Q: How does a small helical protein hold on to a surface that mixes charged glutamates, which are costly to pull out of water, with nonpolar patches and exposed backbone? That is the problem at this site on a UrcA family protein from Hoeflea.

The target sequence is: MKKLIAATALATLFATSAFAEGVQEYNRTAMETMAEGDTAVVDIMMDAEGNDREDADFQARWDAATPEQQAKLRDTCARGIEEKVEFSETGAARCKIVTEN

The starting minibinder, 64 residues long, is: PVSRAMRRVKRELLRAARNRRKRQRLILRLILDRAIRRAAGNRRKERRAINFLLRIIRHVRASS

Here is the predicted structure of the unmutated complex.
Amino acid sequence: MKKLIAATALATLFATSAFAEGVQEYNRTAMETMAEGDTAVVDIMMDAEGNDREDADFQARWDAATPEQQAKLRDTCARGIEEKVEFSETGAARCKIVTEN
Amino acid sequence: PVSRAMRRVKRELLRAARNRRKRQRLILRLILDRAIRRAAGNRRKERRAINFLLRIIRHVRASS
Repeated sequence: MKKLIAATALATLFATSAFAEGVQEYNRTAMETMAEGDTAVVDIMMDAEGNDREDADFQARWDAATPEQQAKLRDTCARGIEEKVEFSETGAARCKIVTEN
Repeated sequence: PVSRAMRRVKRELLRAARNRRKRQRLILRLILDRAIRRAAGNRRKERRAINFLLRIIRHVRASS
């Protein structure tokens, strides 16, 4: 039983999106561009490969960010919205939330 | 110096970017320049870079 459950969990883990390769690099590059190269701000939203943070991880990083970093992320998001540059579907939704508050 | 295949992919990417906004064209240019640098001096790396850029072209066209 335990081996079958572990094998199932590993198979689920291997189902993560190989199709997002390349698009993740685009998303990271886009956000870095809107952030004017401030990778610390971008790291709140996504990892270095452009994978969006999970919701809990994003919330924790946002809560730990300084007010200056939060303001920079809001500016990054506002700039992306104004220029119609979307970083990812998840990133776009988060950007809408942080700029509307 | 880049291969004929890379020059063709570069042209296709820049053509797909033509009607995009200024900062989006900048993003695509940065991705293109980075991909060309990764390809330098190695046929295997160049093939990967070309395949990567083809994925980006597909993505840009689908989001139009």

A: It has to match both shape and chemistry. Every structure and binding outcome here comes from a prediction, not a measurement. Mutations are always in the binder, and each trial is compared with the parent, the best design up to that point.

Q: Trial 1 puts R23Y and I31E in helix 2 and H59R in helix 3. What happens?

A: The variant scores below the start, which remains the parent. Neither can be placed reliably on the target, so contacts cannot explain the difference.

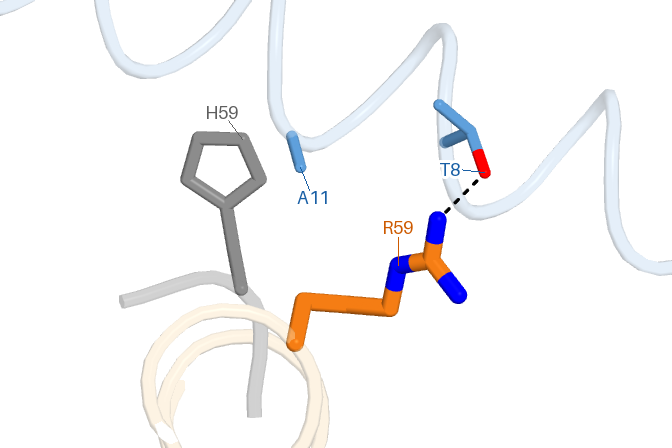
H59R near target Thr8 and Ala11, with the old binder laid onto the new pose, the old side chain gray, the new one orange and target residues blue. Only one of the repeated predictions is pictured each time, with dashes for its possible hydrogen bonds; only those that persist from model to model count as bonds in the text.

Q: What about R23A alone, in trial 2?

A: It is predicted to be beneficial and is kept. The binder now takes a well-defined position, with Ala23 resting against target Glu83. Arginine might seem the natural partner for a glutamate, but a small, helix-friendly side chain may simply fit better here.

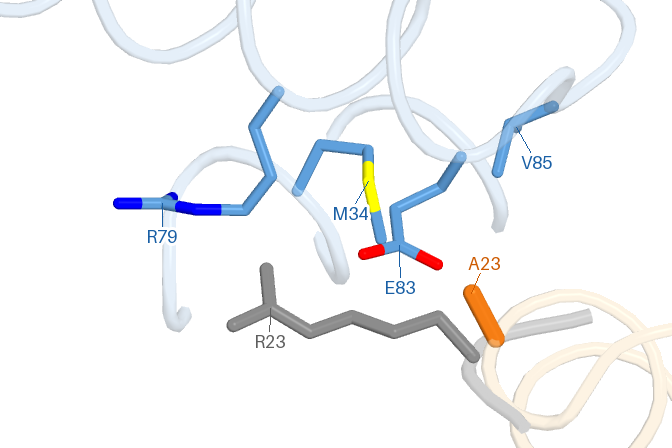
R23A with target Met34, Arg79, Glu83 and Val85.

Q: Trial 3 is R38V, farther along helix 2. How does it fare?

A: It is expected to reduce affinity, so Arg38 stays. That arginine forms a salt bridge with target Glu25, and with valine the binder's placement becomes uncertain. The charge pair probably helps anchor this end of the helix.

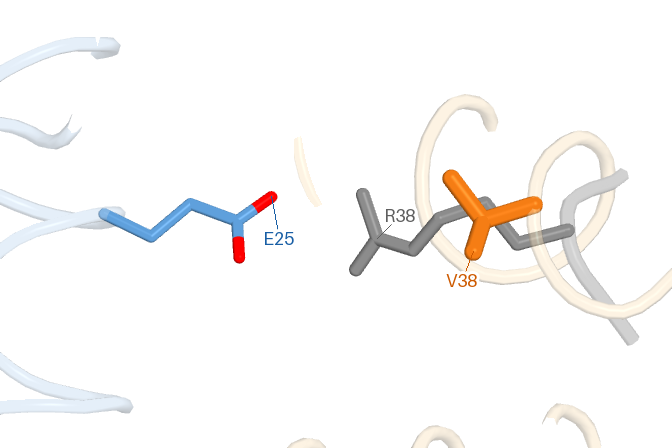
R38V with target Glu25.

Q: And trial 4, with R21S in the loop before helix 2 and L30K within that helix?

A: The calculation favors the pair, and both carry forward. Ser21 retains the arginine's hydrogen bond to the backbone of target Glu83 while removing a positive charge beside target Lys84. Lys30 lies against target Thr29, as leucine does, and adds a hydrogen bond to Thr33. Binder Gln24, Ile27 and His59 also gain packing. Less repulsion and the added bond could both contribute.

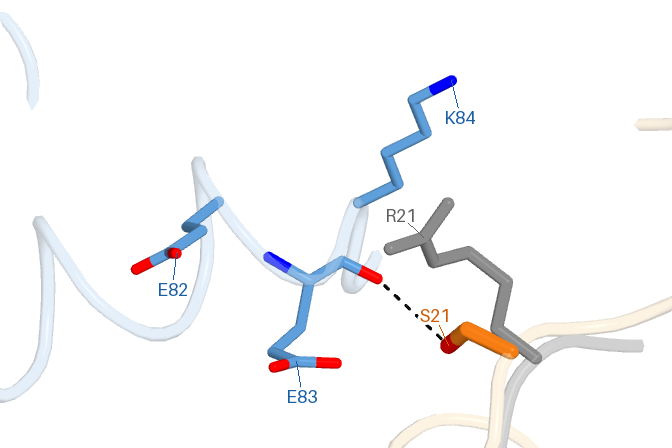
R21S with target Glu82, Glu83 and Lys84.

Q: Trial 5 combines I31V in helix 2 with F52N in helix 3. What is the result?

A: It scores above the parent and replaces it. Val31 keeps isoleucine's contacts with target Tyr26 and Thr29. Phe52 lies against target Gly22 and Glu25, whereas Asn52 meets Glu21 and Gly22. A polar amide plausibly suits these acidic surroundings better than a phenyl ring, though the two mutations are not separated.

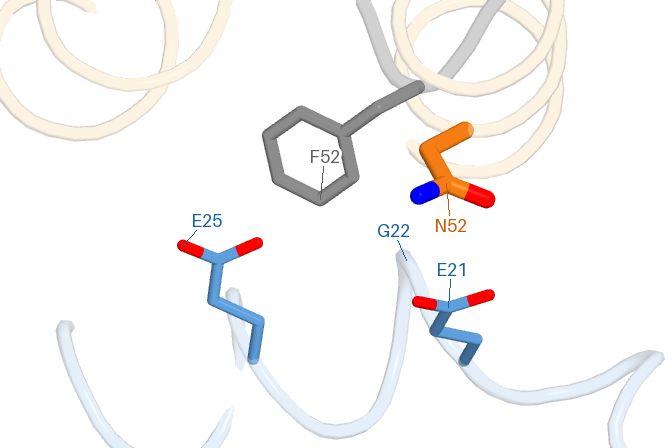
F52N with target Glu21, Gly22 and Glu25.

Q: What does R55Q, in helix 3, do in trial 6?

A: It is expected to enhance affinity and is retained. Arg55 hydrogen-bonds to the backbone of target Phe19. Gln55 reaches the target backbone at Ala18, Phe19, Glu21 and Gly22 and nestles against that stretch. An amide both donates and accepts hydrogen bonds, which may outweigh some packing lost elsewhere.

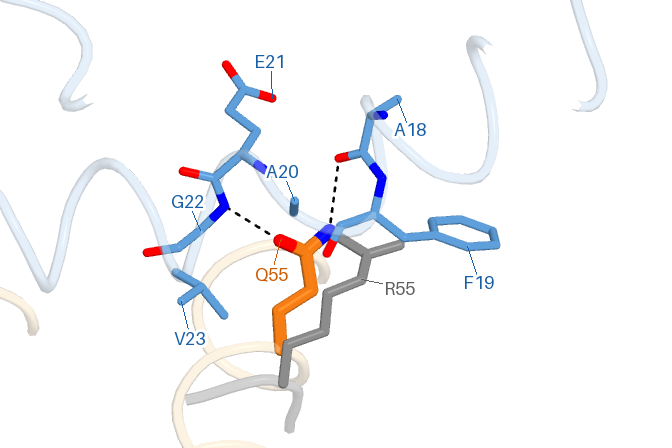
R55Q with the target stretch from Ala18 to Val23.

Q: Trial 7 makes L26K and V31I in helix 2, plus H59Q. How does that compare?

A: This variant is expected to be a stronger binder and becomes the parent. Lys26 keeps leucine's contact with target Thr33, the restored Ile31 still meets target Tyr26 and Thr29, and Gln59 keeps target Val23 but leaves Tyr26. Elsewhere, binder Gln24 trades target Lys84 and Val85 for a hydrogen bond to Tyr26, and binder Asn52 gains one to Glu21. Those bonds may account for the gain, but no single mutation can be credited.

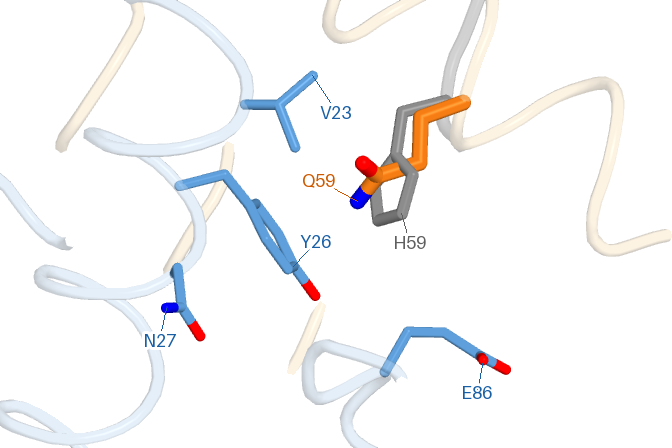
H59Q with target Val23, Tyr26, Asn27 and Glu86.

Q: Trial 8 brings S21Q in the loop, I27A in helix 2 and N52K in helix 3. What follows?

A: The set is predicted to be strongly deleterious and is dropped. In the parent, Ile27 sits among target Tyr26, Thr29, Ala30, Thr33 and Val85, while binder Ser21 and Asn52 make hydrogen bonds on either side. The variant has no dependable placement. Alanine would leave much of the isoleucine's space empty, but any of the three could be responsible.

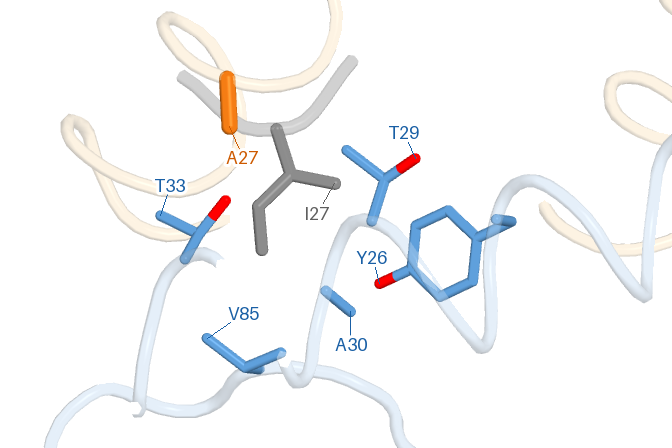
I27A laid onto the parent's pose, with target Tyr26, Thr29, Ala30, Thr33 and Val85.

Q: And I27H by itself, in trial 9?

A: It scores far below the parent, so Ile27 stays. This one change is enough to leave the binding geometry unresolved. A flat, polar imidazole is probably a poor substitute for a branched hydrocarbon between the target's helix and its Val85.

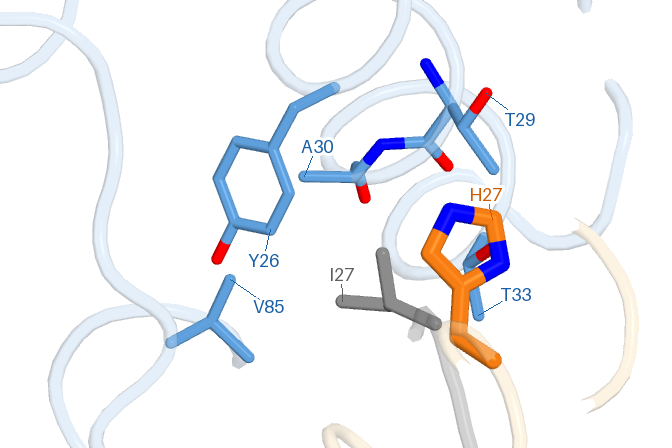
I27H laid onto the parent's pose, with target Tyr26, Thr29, Ala30, Thr33 and Val85.

Q: Trial 10 pairs S21Y with Q59I. What is predicted?

A: A much weaker binder is expected, and neither is kept. Tyr21 leans on target Lys84 in place of serine's backbone hydrogen bonds to Glu83 and Lys84. Ile59 keeps target Val23 and adds Tyr26. A bulky ring may sit badly in the loop, but the contacts do not establish the cause.

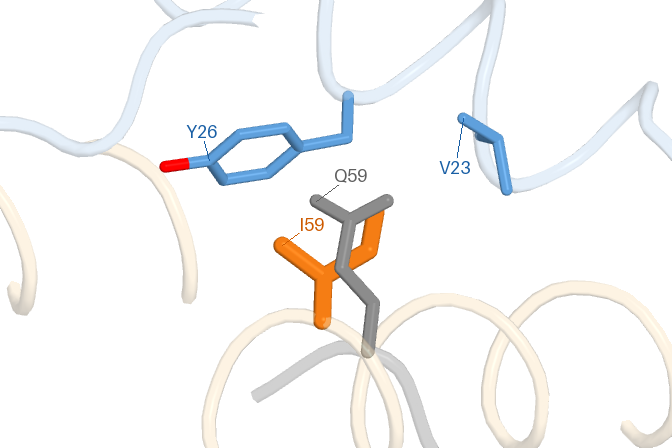
Q59I with target Val23 and Tyr26.

Q: How about Q59S and S63A, toward the end of helix 3, in trial 11?

A: Together they are predicted to be neutral, and the parent stands. Ser59 only grazes target Val23, where glutamine packs, and Ala63 gives up serine's faint contact with target Glu86. Neither contact seems to contribute much.

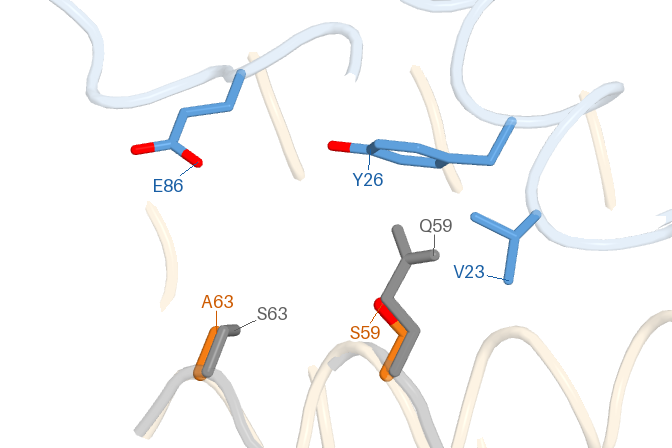
Q59S and S63A with target Val23, Tyr26 and Glu86.

Q: Trial 12 is K26R. Where does it land?

A: It scores about level with the parent, which keeps Lys26. Lysine rests on target Thr33, while arginine just brushes Thr33 and Met34. Either long, positive side chain appears acceptable.

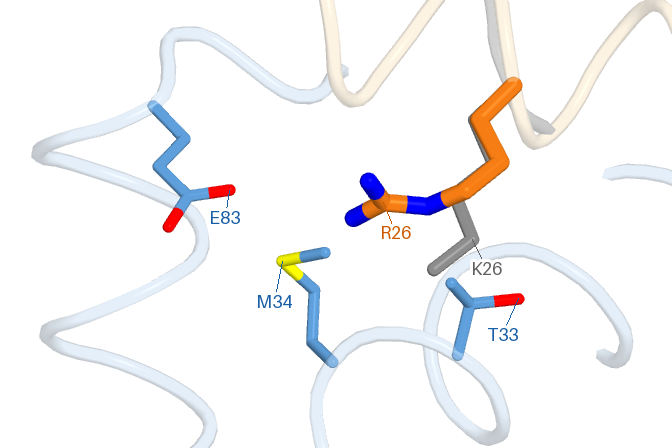
K26R with target Thr33, Met34 and Glu83.

Q: In trial 13, A40I changes the loop after helix 2 and I56V changes helix 3. What is the effect?

A: The calculation has no clear preference, so neither is adopted. Position 40 makes no lasting target contact with either residue. Val56 covers target Gly22 and Tyr26 as isoleucine does, suggesting that the shorter branched side chain can do the same job.

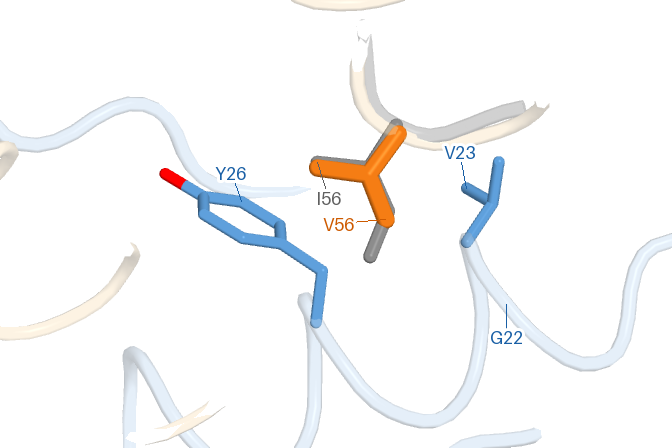
I56V with target Gly22, Val23 and Tyr26.

Q: What comes of S63R in trial 14?

A: Predicted affinity is essentially unchanged, and Ser63 remains. Arg63 turns a glancing contact with target Glu86 into packing and a salt bridge, and binder Arg20 pairs with Glu86 too. Near a helix end, the cost of ordering and desolvating these side chains may cancel the attraction.

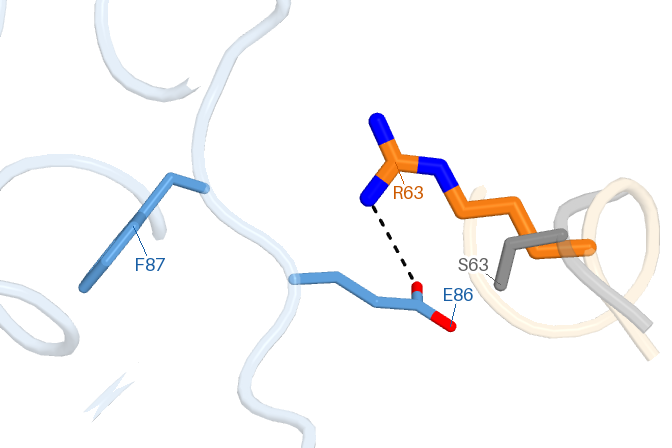
S63R with target Glu86 and Phe87.

Q: And S21P, in trial 15?

A: It is predicted to be neutral and is not taken forward. Pro21 sits against target Lys84 without serine's backbone hydrogen bonds, so those appear dispensable. New contacts may compensate, including a salt bridge from binder Arg20 to target Glu86.

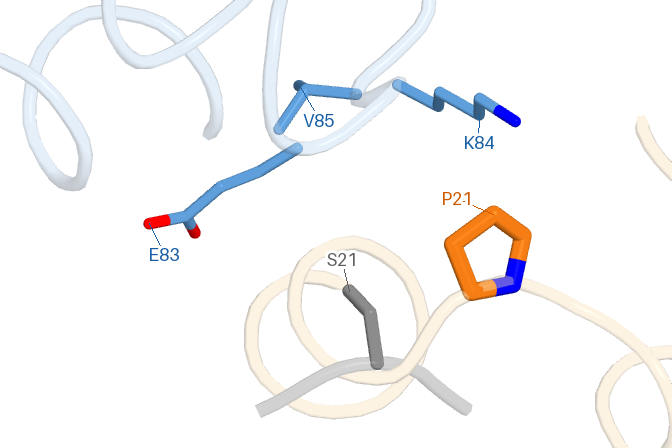
S21P with target Glu83, Lys84 and Val85.

Q: Trial 16 introduces I31Y and Q59Y. How do they fare?

A: They are strongly disfavored by the calculation and are discarded. Tyr31 meets target Glu25 and Tyr26 instead of Tyr26 and Thr29. Tyr59 leaves target Val23 for Tyr26 and the backbone of Phe87. The binder shifts, its Gln24 losing the bond to Tyr26 and its Lys30 losing Thr29 and Thr33. One or both rings may be too large for the parent's arrangement.

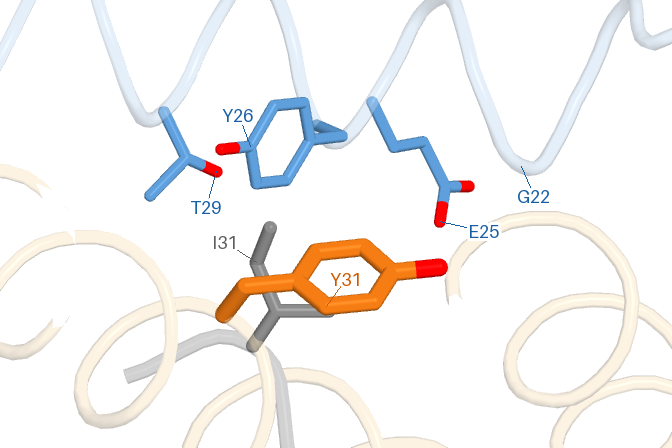
I31Y with target Gly22, Glu25, Tyr26 and Thr29.

Q: What about I27K, K30W and Q55S, in trial 17?

A: They are expected to reduce affinity sharply, so the parent stays. No reliable complex emerges. Lys27 would put a charge into isoleucine's largely nonpolar niche, Trp30 replaces a hydrogen-bond partner of target Thr33, and Ser55 may not reach target Gly22 as glutamine does. Their separate effects are unknown.

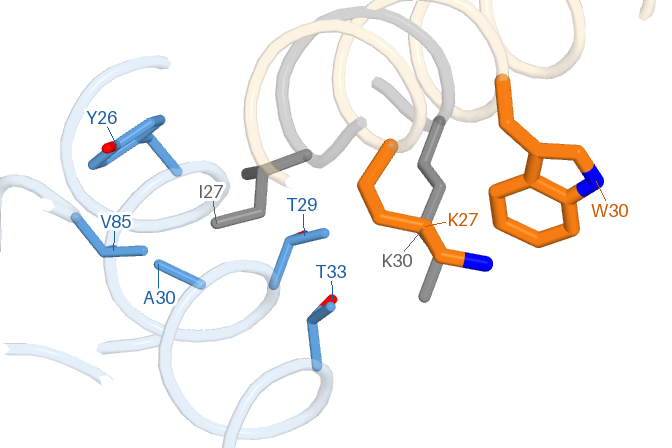
I27K and K30W laid onto the parent's pose, with target Tyr26, Thr29, Ala30, Thr33 and Val85.

Q: Trial 18 places Q24W and I27F in helix 2. What happens?

A: The pair scores far below the parent and is rejected. In the parent, Gln24 bonds to target Tyr26 and touches Glu86, next to the niche that binder Ile27 fills. The variant's placement is uncertain, perhaps because the rings crowd this region.

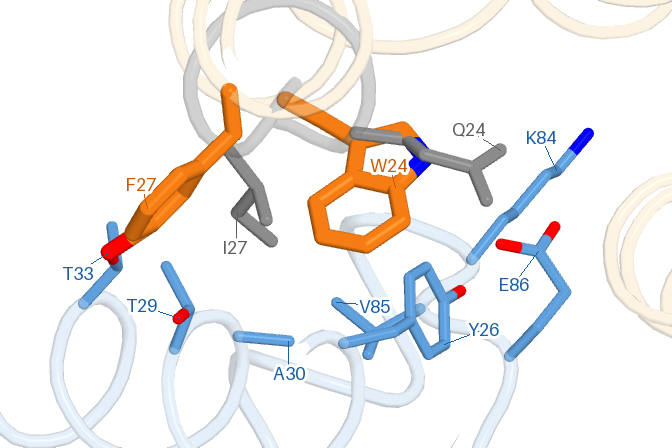
I27F and Q24W with target Tyr26, Thr29, Thr33, Val85 and neighboring residues.

Q: Which design ranks highest overall?

A: The one from trial 7, which scores far above the start and carries R21S, R23A, L26K, L30K, F52N, R55Q and H59Q.

Its sequence is: PVSRAMRRVKRELLRAARNRSKAQRKILRKILDRAIRRAAGNRRKERRAINNLLQIIRQVRASS

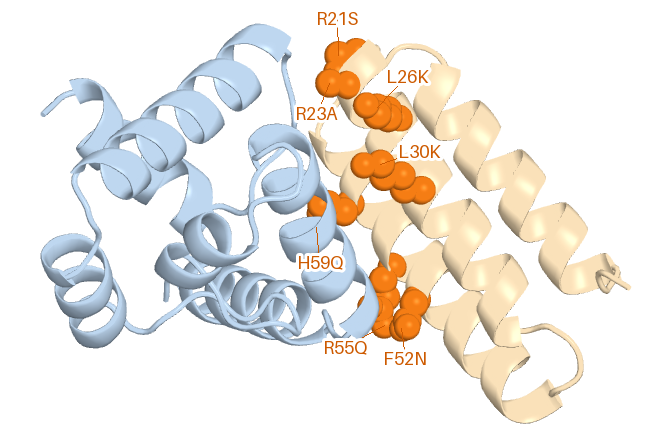
The whole final complex, with the target pale blue, the binder pale orange and side chains that differ from the start as orange spheres.

Q: So what does this target want from a binder?

A: The predictions favor an aliphatic center with polar partners around it. Binder Ile27 fills the space among target Tyr26, Thr29, Ala30, Thr33 and Val85, while binder Leu28, Ile31 and Ile56 gather around Tyr26. Valine also appears acceptable at 31 and 56.

Around that center, binder Arg34 and Arg38 pair with target Glu25, and binder Arg48 with Glu21. The favored design has amides at 24, 52 and 55 for hydrogen bonds to target Tyr26, Glu21 and the Gly22 backbone, and lysine at 30 for target Thr33. Its residues at 21 and 23, beside target Glu83, are compact. Binder positions 26, 40 and 63 seem more forgiving.

The calculations disfavor histidine at 27 and valine in place of Arg38. Every combination that replaces Ile27, or puts an aromatic ring at 21, 24, 30 or 31, also scores far lower, although the blame there cannot be assigned to one mutation. An extra salt bridge at the edge brings no predicted gain, so preserving the central fit comes first.